The target is an ABM domain-containing protein from bacteria.

Target sequence: MTAGAGPTVICTYRVRRGREREFEALLACHWPALREAGLVTAELSQVYRGADETGKTVFVEIFTWRDAAAVEEAHRRAEVTALWRPMGALCEERLGRPAMEFPHVQRVTPRP

Starting minibinder: QPPPYMTDEQFEEAMRLLQKMYREAKAEKESGKGDEDSYAEEFGEEDFELALRFLRRLYRRSQ

Every structure here comes from a model, and every effect on binding is predicted from those structures rather than measured.

We begin with E13Q, and predicted binding is weaker. Glu13, on the binder's first helix, forms a salt bridge with the target's Arg21 and rests against its Ala25. Glutamine keeps the shape but drops the charge, and the variant cannot be placed reliably on the target. The charge probably matters, so we keep the starting sequence as the working design.

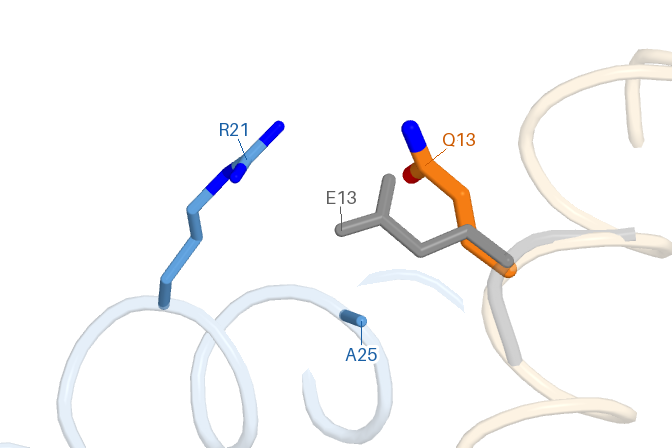
E13Q beside the target's Arg21 and Ala25, with the old side chain gray, the new one orange and target residues blue. The close-ups each come from a single predicted structure, whose polar contacts are dashed; the discussion ignores those that don't recur across predictions.

With D47N, computed binding goes down. Asp47, on the binder's second helix, lies against the target's Arg85 and pairs with its charge. Asparagine can hydrogen-bond but cannot form that salt bridge, which may be why no dependable pose emerges.

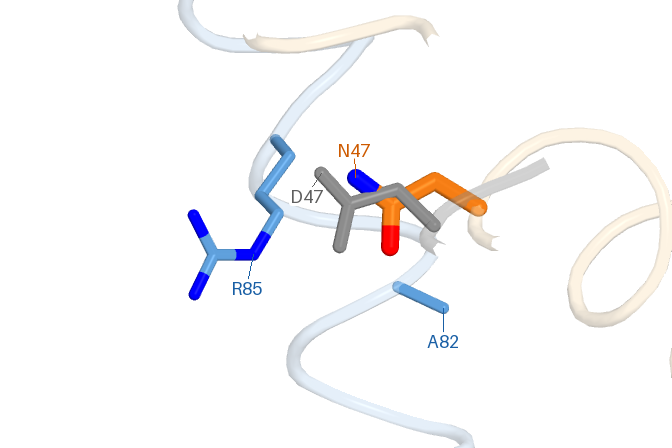
D47N with the target's Ala82 and Arg85.

Q10V leaves predicted binding about the same. Gln10, on the first helix, only grazes the target's Ala28, and valine brushes Ala28 and Cys29. Such glancing contact seems to offer a hydrophobic side chain little to gain, so glutamine stays.

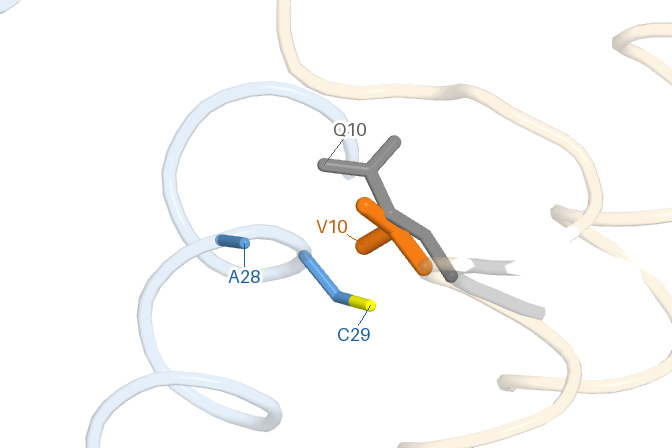
Q10V with the target's Ala28 and Cys29.

For P3L, the predicted effect is positive. Position 3 lies in the binder's N-terminal loop, where neither proline nor leucine makes lasting contact with the target. Leucine allows a more flexible backbone, but the contacts do not explain the gain. Leu3 joins the working design.

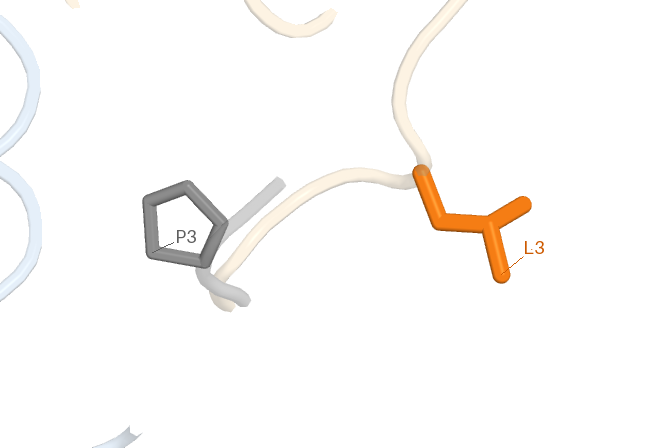
P3L, with the old binder laid onto the new pose and no target residue near enough to draw.

Next is Y39D, and predicted binding is much stronger. Tyr39, in the loop between the binder's helices, leans on the target's Ala89, whereas aspartate has no steady partner. Elsewhere, the binder's Phe54 gains contact with the target's Ala37, and its Arg57 forms a salt bridge with Glu79 while approaching the like-charged Arg77. The binder's Tyr5 lets go of the target's Pro32 and Arg35.

The benefit therefore looks indirect, perhaps a change in the loop that seats the second helix better. We carry Asp39 forward alongside Leu3.

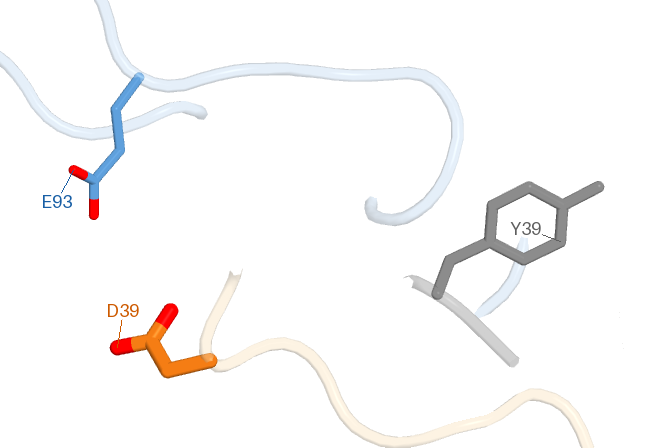
Y39D near the target's Glu93, with the old binder laid onto the new pose.

F54L sends computed binding sharply down. Phe54, on the second helix, nestles among the target's Ala33, Ala37, Glu79, Val80 and Leu83, a largely hydrophobic patch. With leucine, the model finds no convincing arrangement for the complex. Hydrophobicity alone is apparently insufficient, and the site seems to need the reach and flat face of the ring.

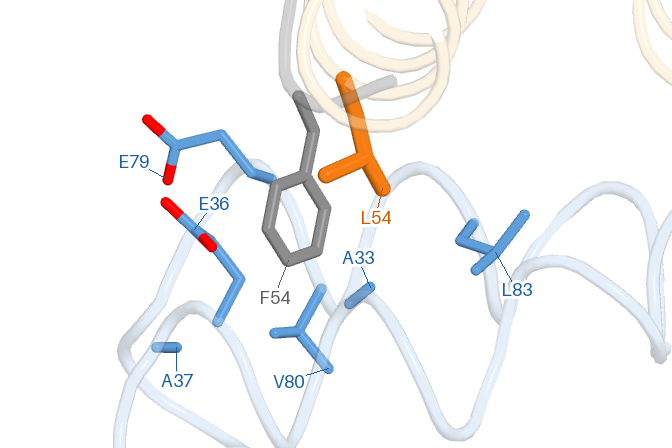
F54L among the target's Ala33, Glu36, Ala37, Glu79, Val80 and Leu83.

The predicted effect of R57Y is strongly negative. About a helical turn further along, the binder's Arg57 lies against the target's Glu36 and makes salt bridges with both Glu36 and Glu79. Tyrosine has no positive charge, and its pose is uncertain. Pairing with the glutamates presumably outweighs any repulsion from the target's nearby Arg77.

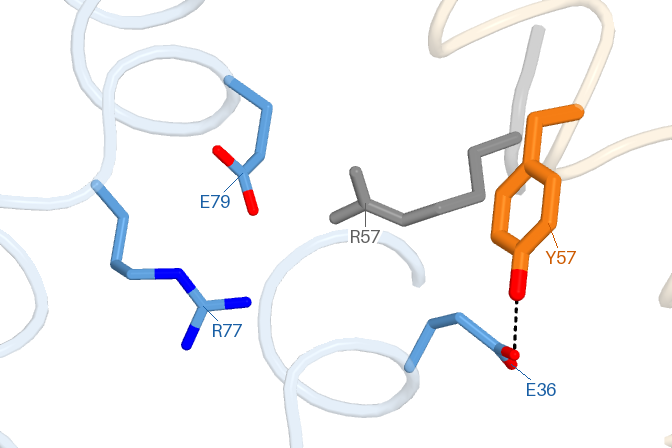
R57Y with the target's Glu36, Arg77 and Glu79.

With A51P, predicted binding is far weaker. Ala51, on the second helix, meets the target's Ala82, and proline touches Glu79 as well. The binder's Phe54 picks up the target's Glu36, but its Asp47 stops packing against Ala82 and Arg85, and its Glu24 loses a salt bridge to Arg19. Proline lacks the backbone hydrogen that a helix needs and is bulkier than alanine, so either distortion or crowding could be responsible.

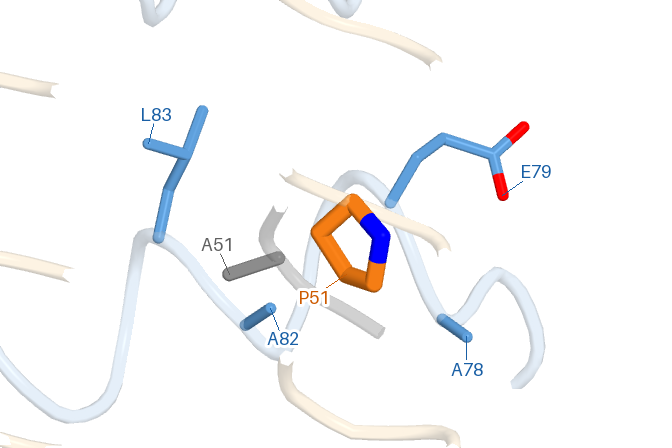
A51P with the target's Ala78, Glu79, Ala82 and Leu83.

Back on the first helix, E13F makes computed binding fall steeply. In the working design, Glu13 rests on the target's Ala25, without the earlier salt bridge to Arg21. Phenylalanine might seem a fair partner for alanine, yet it yields no trustworthy pose. Both glutamine and phenylalanine remove the negative charge, suggesting that it helps near Arg21 even without a steady pairing.

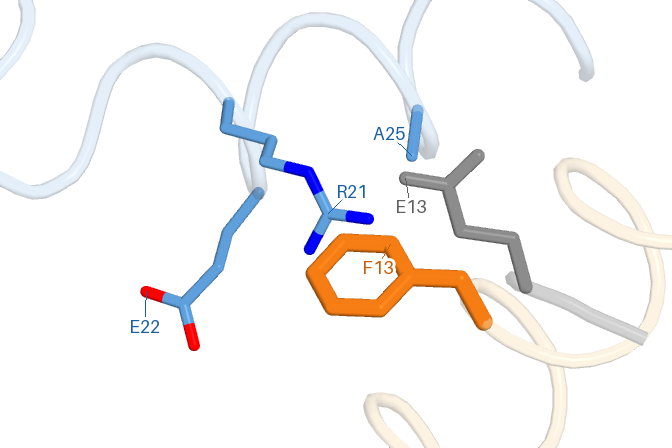
E13F with the target's Arg21, Glu22 and Ala25.

F43T has a large negative predicted effect. Phe43, in the binder's connecting loop, covers the target's Pro86, a good match for an aromatic ring. The smaller threonine meets Arg85 instead, and the binder shifts.

Near the N-terminus, its Tyr5 now reaches the target's Trp31 and Leu44, and its Met6 reaches Ala28. On the second helix, however, Leu50 leaves the target's Ala78, and Phe54 leaves Ala37 and Val80. The ring at 43 probably helps hold that helix in position.

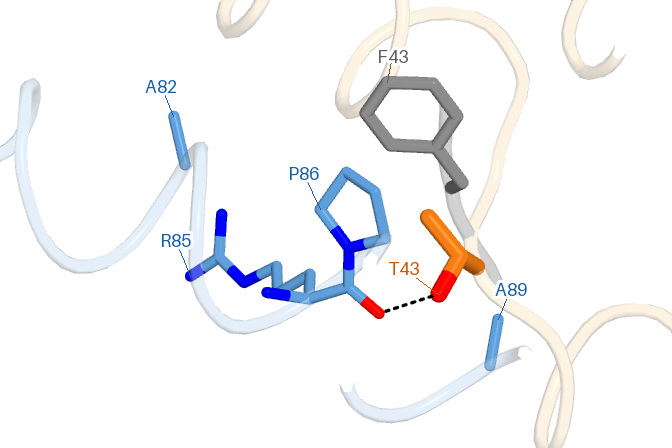
F43T with the target's Ala82, Arg85, Pro86 and Ala89.

On trying A51L, we find much weaker predicted binding. Leucine keeps alanine's contact with the target's Ala82 and extends to Leu83. Meanwhile, the binder's Met6, Leu18 and Phe54 come away from the target's Cys29, Pro86 and Ala37, respectively. Leucine suits helices, so bulk is the likelier problem: a larger side chain may prop the surfaces apart.

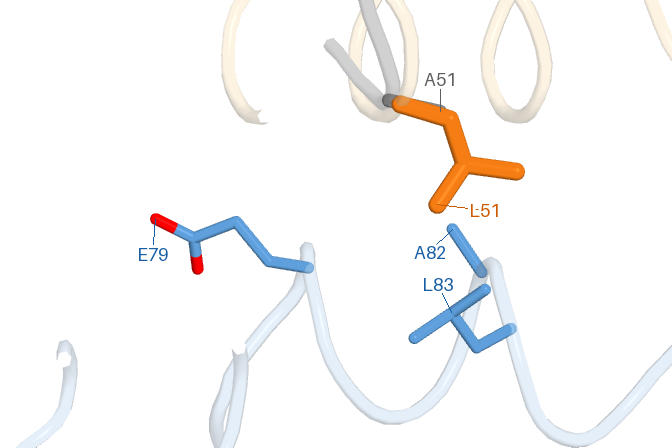
A51L with the target's Glu79, Ala82 and Leu83, the old binder laid onto the new pose.

Computed binding drops a long way with K20H. Lys20, on the first helix, forms a salt bridge with the target's Glu22, despite sitting near its positive Arg19. Histidine is shorter and mostly neutral, and the variant has no well-defined placement. A long, positively charged side chain appears to suit this spot.

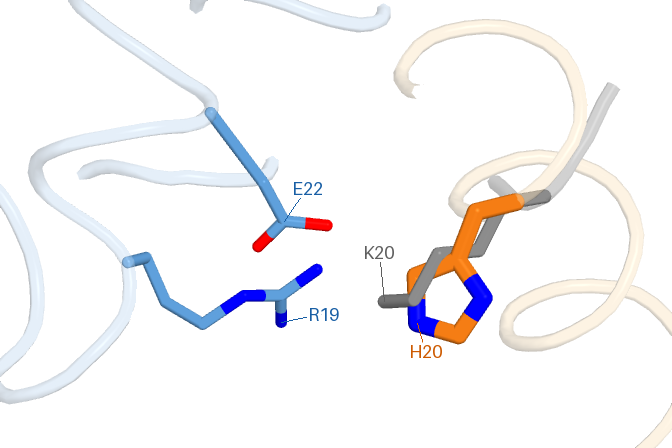
K20H with the target's Arg19 and Glu22.

For A51V, the predicted effect is heavily negative. Valine adds the target's Leu83 to the existing Ala82 contact, just as leucine does, and again the binder's Phe54 loses Ala37. The salt bridge from the binder's Glu24 to Arg19 also breaks, while its Arg57 moves away from Arg77. Proline, leucine and valine are all larger than alanine, so a shortage of room would account for all three results.

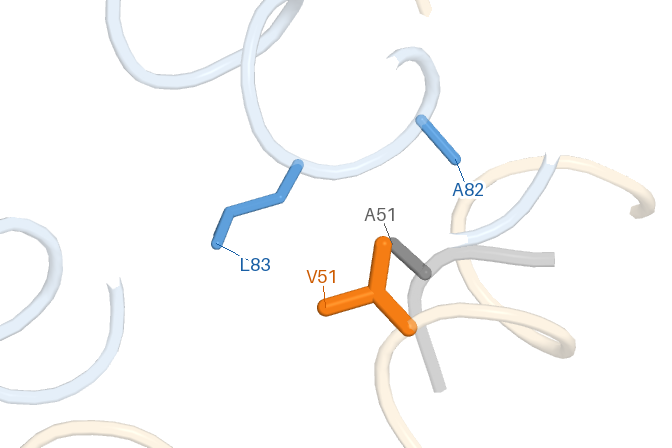
A51V with the target's Ala82 and Leu83.

D39N makes predicted binding far weaker. Neither aspartate nor asparagine holds on to the target from this loop position, so contacts offer no explanation. Because their shapes are so similar, we can infer that the negative charge matters, perhaps through loop conformation or longer-range electrostatics. Simply removing the original tyrosine may not be enough.

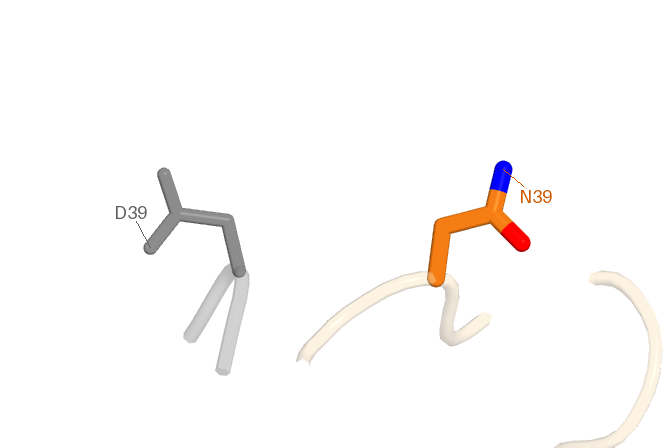
D39N, with the old binder laid onto the new pose and no target residue within drawing range.

With M21I, computed binding goes up. Met21, on the first helix, sits against the target's Pro86 and Leu90, and isoleucine keeps both partners. The binder's Phe43 gains contact with the target's Arg85 and its Leu55 with Leu83, although its Leu18 loses Leu26. The stiffer, branched side chain may fit this hydrophobic surface more snugly and help its neighbours settle. Ile21 enters the working design.

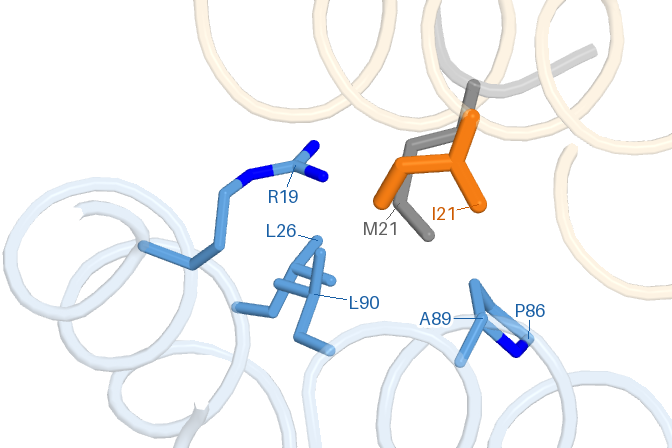
M21I with the target's Arg19, Leu26, Pro86, Ala89 and Leu90.

We revisit F54L, now with Ile21 present, and predicted binding is much weaker. Phenylalanine still spans the target's Ala33, Ala37, Glu79, Val80 and Leu83, while leucine again leaves the pose unresolved. Seeing this in two backgrounds strengthens the case for the ring.

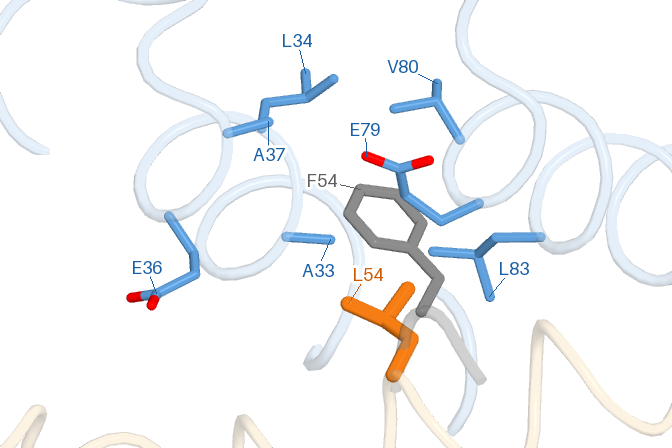
F54L among the target's Ala33, Leu34, Glu36, Ala37, Glu79, Val80 and Leu83.

E42A has essentially no predicted effect. Glu42, in the binder's connecting loop, only skims the target's Arg85, and so does alanine. Unlike Asp47, this acid makes no salt bridge there, which may explain why it is dispensable. The mutation is not adopted.

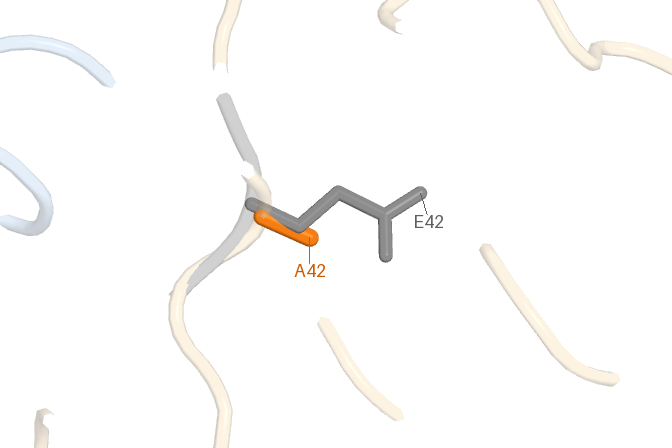
E42A, with no target residue close enough to draw.

The best design overall is P3L/Y39D/M21I, with a confidently modelled interface and much stronger predicted binding than the start.

Final sequence: QPLPYMTDEQFEEAMRLLQKIYREAKAEKESGKGDEDSDAEEFGEEDFELALRFLRRLYRRSQ

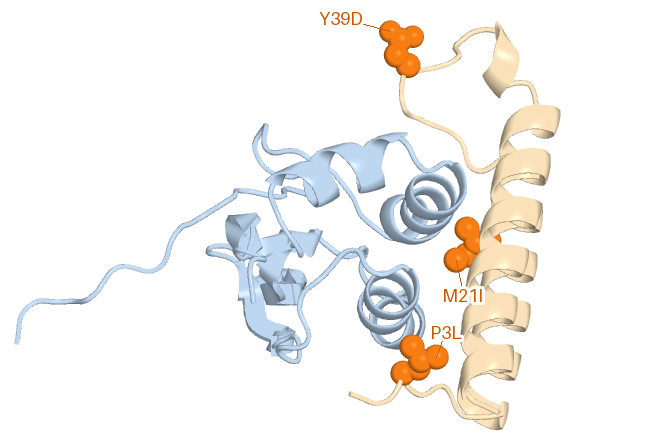
The final complex, with the target pale blue, the binder pale orange and side chains that differ from the start as orange spheres.

So what does this target want? The predictions favor a binder with aromatic rings at Phe54, in the patch around the target's Ala33, Val80 and Leu83, and at Phe43, over its Pro86. They favor a compact hydrophobic Ile21 against the target's Pro86 and Leu90, and a small Ala51 facing its Ala82.

Around this core, they favor matched charges: the binder's Asp47 with the target's Arg85, Arg57 with Glu36 and Glu79, and Lys20 with Glu22. They also prefer acids at binder positions 13 and 39 and leucine at 3, although the latter two have no steady target contact. Positions 10 and 42 tolerate the changes tried.

What the predictions argue against is shrinking the rings at 43 and 54, putting proline or extra bulk at 51, and neutralizing the charges at 13, 20, 39, 47 and 57.